Interviewer: What surface does this minibinder cover on its target, a DUF2442 domain-containing protein from Campylobacterales?

The target sequence: MMLSIIKAEYLDSYKLSIEFSDGRSGIVDLESMVKSFKPFHSLQNKNLFSKFEVDYTIRWSDELDIAPEYLYFKAFENDQNLKPLFDEWGYVA

The starting binder, 78 residues long: MSIGELRRRAQRLIRRLEEEGVEISEEIQEAVREYDKYRREHAGPSGNILELSPEERRKLYELAERLLELVEELARRR

This is the structural model for those sequences.
């Protein structure tokens, strides 16, 4: 599966609306990421968080981006039909 | 080019080829899977490359270069 981000829109707080290359769309809440993962701490500033680019994935700078699989997991982690995929990827819901 | 730029360039070229009706080879698809798997396994849950060791960055760079090379070769053969 060649997963990428087609479109993304800032909603509010740390939430994004994302369209994936497989045609699915979802809302992703990245609050835990910006608060818990050290490289992303500066993005707790919502003005900075909302100024991303979409180019293959979501990125804030050349070296500050997110794997598309993580975004997909965060968007659809409660979808039981996707559990085998998330298990294969090593994500635990 | 950085790891990220290599990967993004490869994806843009793949999308362009697909829009032109070119089938993406199994070899390219495998190269994408290898890159994605390595990044996922070593760069933490978010996959951010700043969390990689220097050795892991070198490996991921090699995977990105290989992917881009394959896609560029396909583009040239058109």
């Amino acid at each position: 599966m060649m997963l990428s981000i087609i479109k993304a829109e800032y909603l509010d707080s740390y939430k994004l609306s994302i369209e994936f290359s497989d045609g699915r769309s979802g809302i992703v809440d990245l609050e835990s990421m910006v608060k818990s993962f050290k490289p992303f701490h500066s993005l707790q500033n919502k003005n900075l968080f909302s100024k991303f680019e979409v180019d293959y994935t979501i990125r804030w700078s050349d070296e500050l981006d997110i794997a598309p699989e993580y975004l997909y997991f965060k968007a659809f982690e409660n979808d039981q039909n996707l559990k085998p995929l998330f298990d294969e990827w090593g994500y635990v819901a | 080019m950085s790891i990220g730029e290599l990967r993004r360039r490869a994806q843009r070229l793949i999308r362009r080829l697909e829009e032109e009706g070119v089938e993406i080879s199994e070899e390219i698809q495998e190269a994408v899977r290898e890159y994605d798997k390595y990044r996922r396994e070593h760069a933490g849950p978010s996959g951010n490359i700043l969390e990689l060791s220097p050795e892991e960055r070198r490996k991921l760079y090699e995977l990105a270069e290989r992917l881009l090379e394959l896609v560029e070769e396909l583009a040239r053969r058109r």

Designer: It covers a stretch rich in aspartate and glutamate, next to a patch of aromatic and other nonpolar side chains. The structures and binding effects discussed here are computational predictions that only experiments could confirm.

Interviewer: The first step is Q29Y, in the binder's second helix. What happens?

Designer: Predicted binding is essentially unchanged. Tyrosine rests against target Met2 just as glutamine does, so the ring adds no new partner. The starting design remains the current lead.

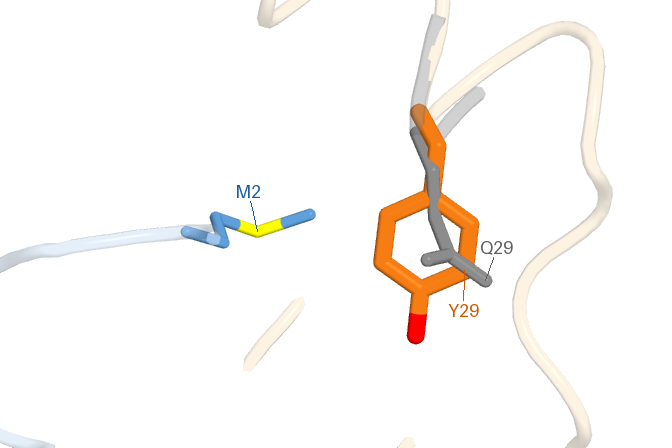
Q29Y beside target Met2, with the old side chain gray, the new one orange and target residues blue. Throughout, dashed lines are the polar contacts of just the one model drawn; the discussion ignores those that don't recur across predictions.

Interviewer: What about R39Y/R40M, further along that helix?

Designer: That is a large predicted loss. Binder Arg39 forms a salt bridge with target Asp65 and touches Ala67, while binder Arg40 pairs with target Glu69 and lies against Trp89 and Tyr91. With both replaced, the binder cannot be placed reliably. Positive charge probably matters against this acidic surface.

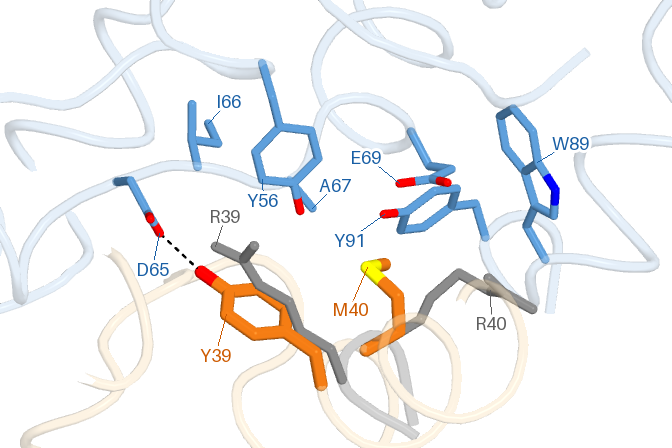
R39Y/R40M among target Asp65, Ala67, Glu69, Trp89 and Tyr91.

Interviewer: And R39M alone?

Designer: It is predicted to weaken binding sharply. Methionine is long but uncharged, and holds neither target Asp65 nor Ala67. Binder Arg8 picks up Asp65, apparently without compensating, while binder Ile49 and Arg57 let go of target Glu63.

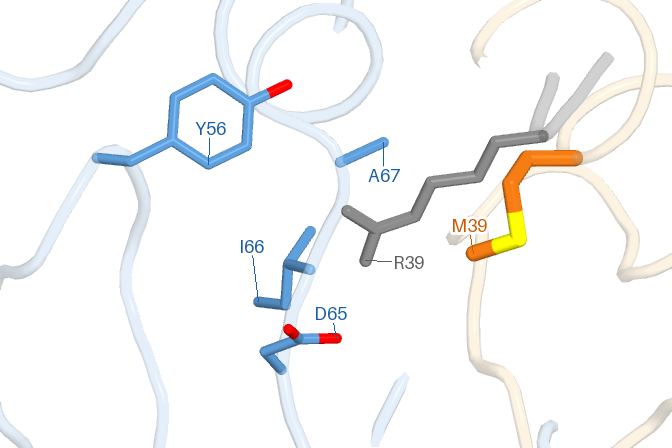
R39M near target Tyr56, Asp65, Ile66 and Ala67.

Interviewer: How does Q11H/S46P fare, in the first helix and the loop after the second?

Designer: It outperforms the start in silico and becomes the current lead. Like serine, binder Pro46 touches target Phe37 and Phe40 and makes a backbone hydrogen bond to Ala67, but it also reaches Met33 and Tyr70. Its nonpolar ring plausibly suits that patch. Binder His11 keeps target Tyr56 and loses Ser4. Since the substitutions arrive together, neither can take sole credit.

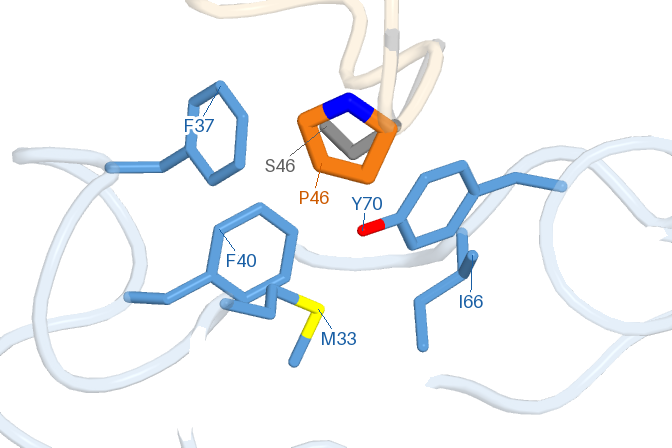
S46P among target Met33, Phe37, Phe40 and Tyr70.

Interviewer: What does R39W do on that background?

Designer: It is predicted to destabilize the complex greatly. Tryptophan still touches target Ala67 but forfeits the salt bridge to Asp65. Bulk seems a poor replacement for arginine's charged, hydrogen-bonding tip.

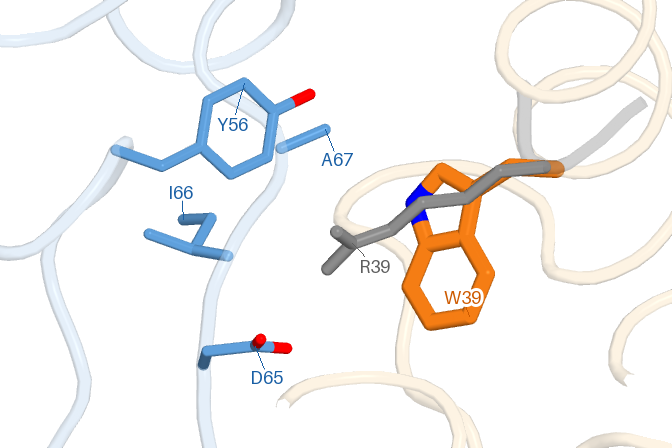
R39W near target Tyr56, Asp65 and Ala67.

Interviewer: And P46M, back in the loop?

Designer: This is expected to be a weaker binder. Methionine meets the same target residues as proline, although neighboring binder Pro45 trades contact with target Tyr70 for a backbone hydrogen bond to Tyr91. Proline's advantage may lie in how it constrains the loop.

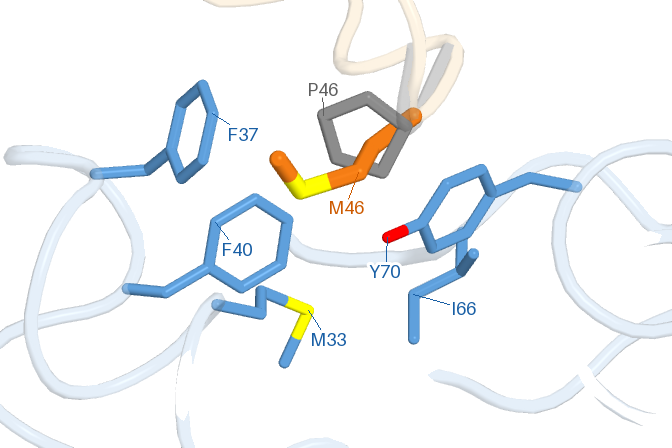
P46M among target Met33, Phe37, Phe40 and Tyr70.

Interviewer: What comes of I49R, in the same loop?

Designer: It is predicted to strengthen binding, and is carried forward. Isoleucine merely leans on target Glu63, whereas arginine forms salt bridges with Glu63 and Asp65, a likely source of the gain. Binder Ser2, Arg7 and Arg8 also add polar contacts with target Glu63, Tyr56 and Asp65 respectively, though binder Asn48 loses a hydrogen bond.

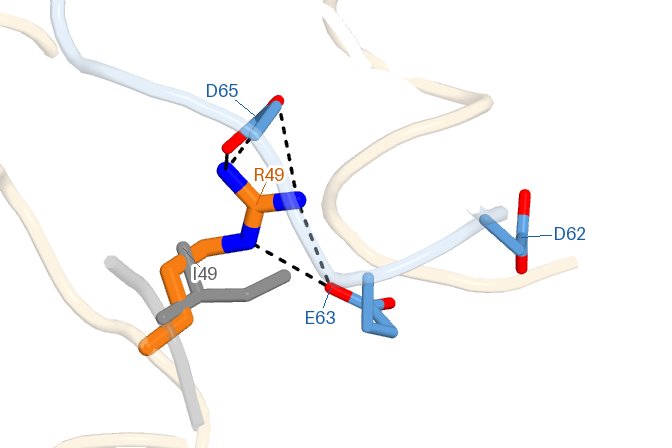
I49R beside target Asp62, Glu63 and Asp65.

Interviewer: The next step is G4P/R15E/R49V/E51M, spanning the first helix and that loop. What is the result?

Designer: A predicted gain, so all four enter the current lead. Binder Met51 adds target Phe37 to an existing contact with Pro39, extending the nonpolar coverage. Binder Pro4 rests on target Glu63 in place of glycine's backbone hydrogen bond, and binder Glu15 only grazes the target. Binder Val49 gives up arginine's salt bridges but still touches target Glu63. Meanwhile binder Arg39 switches from target Asp65 to Glu69 and hydrogen-bonds to Tyr56. The gain belongs to the set, so valine itself need not be better than arginine.

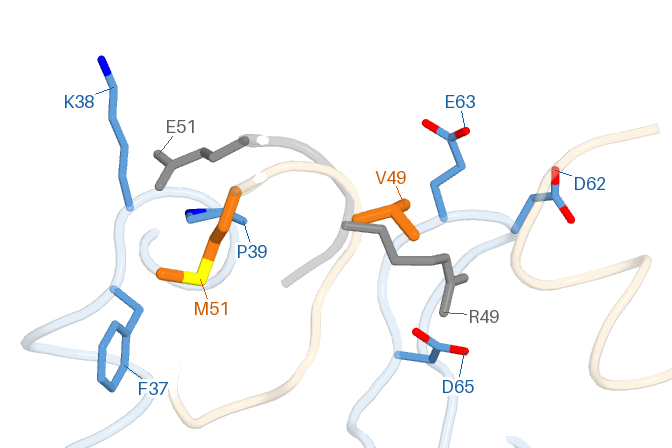
R49V/E51M with target Phe37, Pro39, Glu63 and Asp65.

Interviewer: How about R7W, in the first helix?

Designer: It underperforms in silico. Tryptophan keeps the hydrogen bond and contact with target Tyr56 and adds Met2. However, binder Arg8 loses its salt bridge to target Asp65 and its hydrogen bond to the Asp62 backbone, which may outweigh the extra packing.

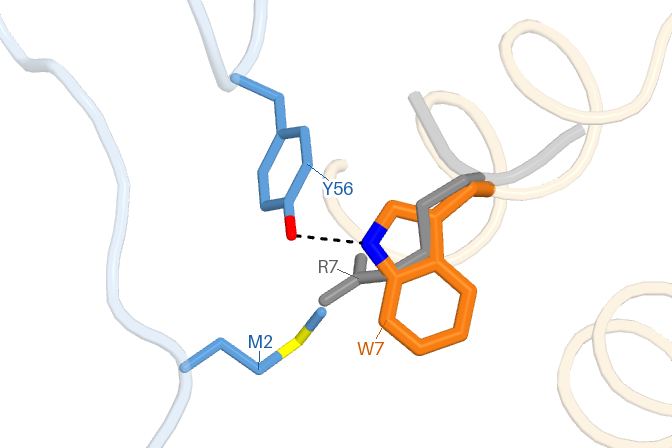
R7W beside target Met2 and Tyr56.

Interviewer: What does the loop substitution V49K bring?

Designer: A large predicted loss. Lysine forms a salt bridge with target Glu63, but binder Leu50 loses contact with that residue, and binder Arg8 loses its bridge to target Asp62. Given arginine's earlier gain here, charge alone cannot explain this position. Side-chain shape and the surrounding substitutions probably matter.

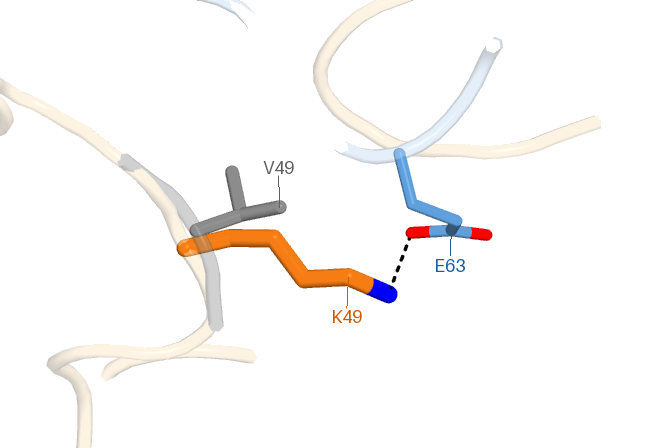
V49K beside target Glu63.

Interviewer: And S2R/P4S/H11Q/P46A, which changes the N-terminal region and the loop?

Designer: The combination is predicted to weaken binding. Binder Arg2 lacks serine's hydrogen bond to target Asp62, and the small binder Ala46 no longer reaches target Met33. Binder Ser4 exchanges contact with target Glu63 for a hydrogen bond to Asp65, while binder Gln11 stays on target Tyr56. No single substitution can be blamed.

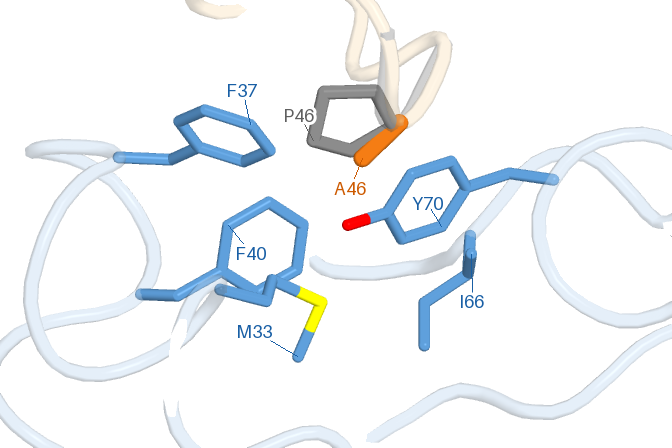
P46A among target Met33, Phe37, Phe40 and Tyr70.

Interviewer: What happens with R57K, in the third helix?

Designer: It is about level in silico and is not kept. The shorter lysine drops the salt bridge to target Glu63, which suggests that this pairing contributes little.

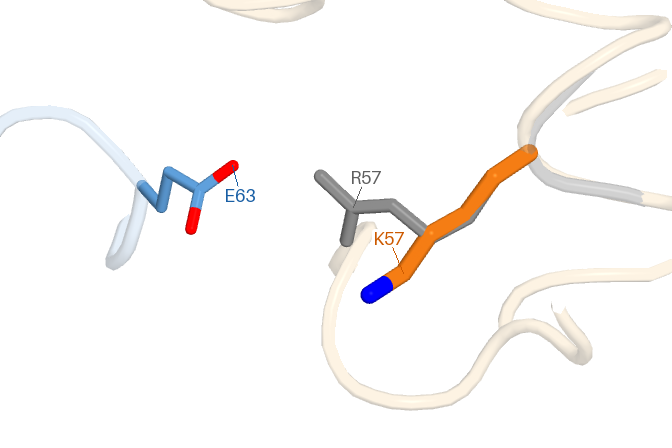
R57K near target Glu63.

Interviewer: How does P4L/E15R/P46S/N48S compare?

Designer: It is predicted to destabilize the complex. In the loop, binder Ser46 loses target Met33 and Tyr70, and binder Ser48 lacks asparagine's hydrogen bonds to the target backbone at Glu63 and Asp65. In the first helix, binder Leu4 adds contact with target Asp65, and binder Arg15 stays marginal. The loop losses are a plausible cause, though they are not isolated.

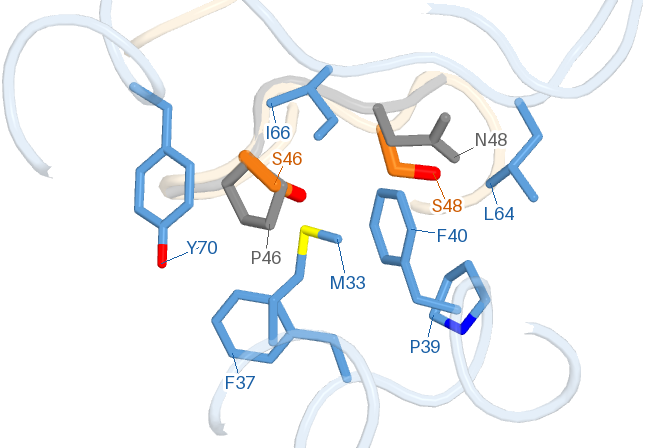
P46S/N48S with target Met33, Phe37, Pro39, Phe40 and Tyr70.

Interviewer: And P4I/H11M/P46S/N48S?

Designer: That is expected to be a much weaker binder. The two serines give up the same loop contacts. Binder Ile4 spreads over target Asp62, Glu63 and Asp65, putting a nonpolar group among acids, and binder Met11 adds target Met2. The contacts do not clearly explain why this loss is larger.

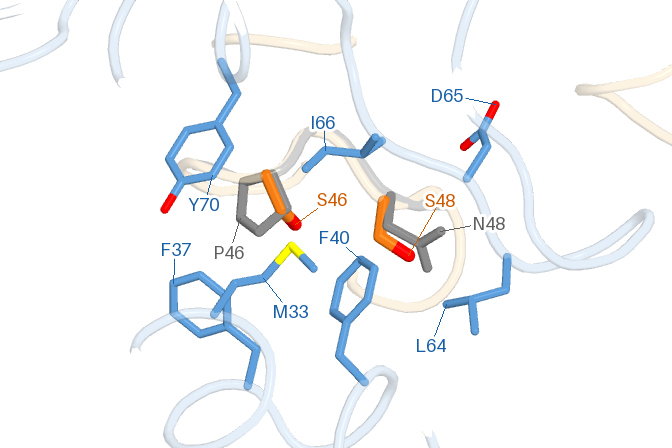
P46S/N48S with target Met33, Phe37, Phe40, Asp65 and Tyr70.

Interviewer: What about H11F/E15N, both in the first helix?

Designer: Predicted binding hardly moves, so the current lead stands. Binder Phe11 touches target Met2 and Ser4 as well as Tyr56, while binder Asn15 only brushes target Met2. The wider contact brings no evident benefit.

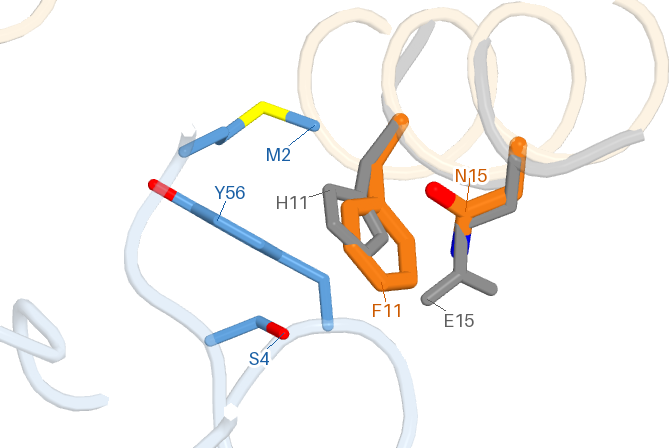
H11F/E15N near target Met2, Ser4 and Tyr56.

Interviewer: And I24K, in the loop between the first two helices?

Designer: It is neutral in silico and is left behind. Isoleucine scarcely reaches target Met2 and lysine finds no lasting partner, as fits a position at the fringe of the interface.

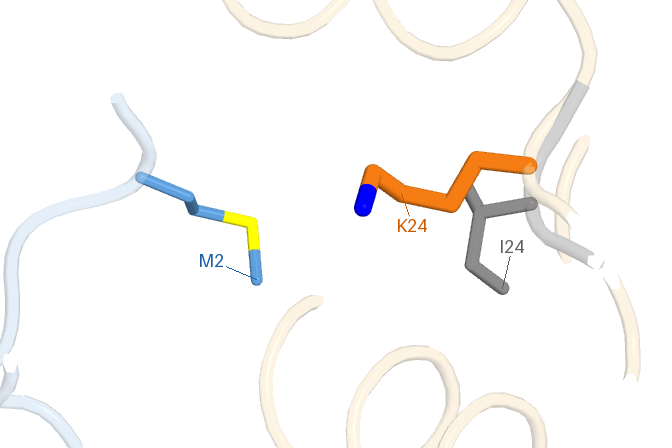
I24K near target Met2.

Interviewer: What does E15A/D36S do, in the first and second helices?

Designer: It makes no appreciable predicted difference. Binder Ser36 removes a negative charge near target Glu69, and binder Ala15 loses a faint contact with target Ser4. Easing a repulsion might seem useful, but this pair shows no net benefit and is not kept.

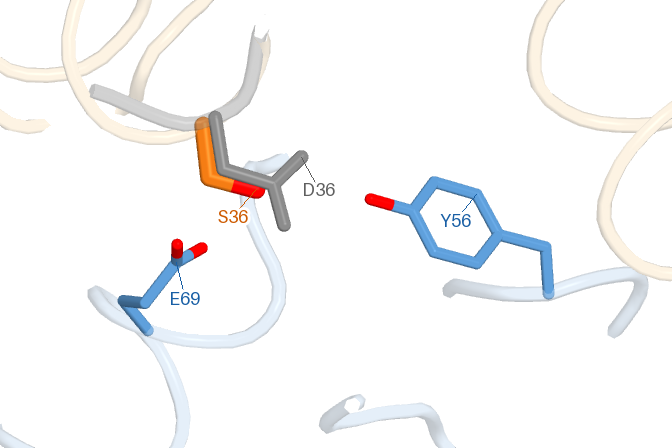
D36S near target Tyr56 and Glu69.

Interviewer: Which design is best overall?

Designer: The one carrying G4P/Q11H/R15E/S46P/I49V/E51M. It is expected to be a far stronger binder than the start, and its interface is modelled with confidence.

Its sequence: MSIPELRRRAHRLIERLEEEGVEISEEIQEAVREYDKYRREHAGPPGNVLMLSPEERRKLYELAERLLELVEELARRR

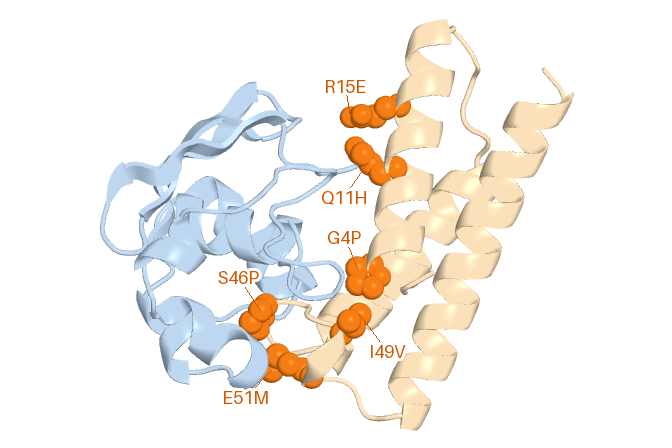
The whole final complex, with the target pale blue, the binder pale orange and side chains that differ from the start as orange spheres.

Interviewer: So what does this target want from a binder?

Designer: The predictions favor well-placed arginines against the acidic surface. Binder Arg39 is the clearest case, since both methionine and tryptophan there bring large predicted losses. Binder Arg8, Arg12 and Arg40 also form salt bridges, though none is changed alone, and binder Arg7 is preferred over tryptophan beside target Tyr56.

Over the aromatic patch, they favor a nonpolar binder loop, with Pro45 followed by another proline at 46. The best design also has Asn48 hydrogen-bonding to the target backbone and Met51 covering target Phe37 and Pro39, although support for these two comes from grouped substitutions. Binder position 49 does well with arginine, or with valine in the final combination, but badly with lysine.

The predictions argue against replacing binder Arg39 or Pro46, and against assuming that an extra contact or salt bridge will help. Binder positions 11, 15, 24, 29, 36 and 57 appear more tolerant, at least of the substitutions seen here.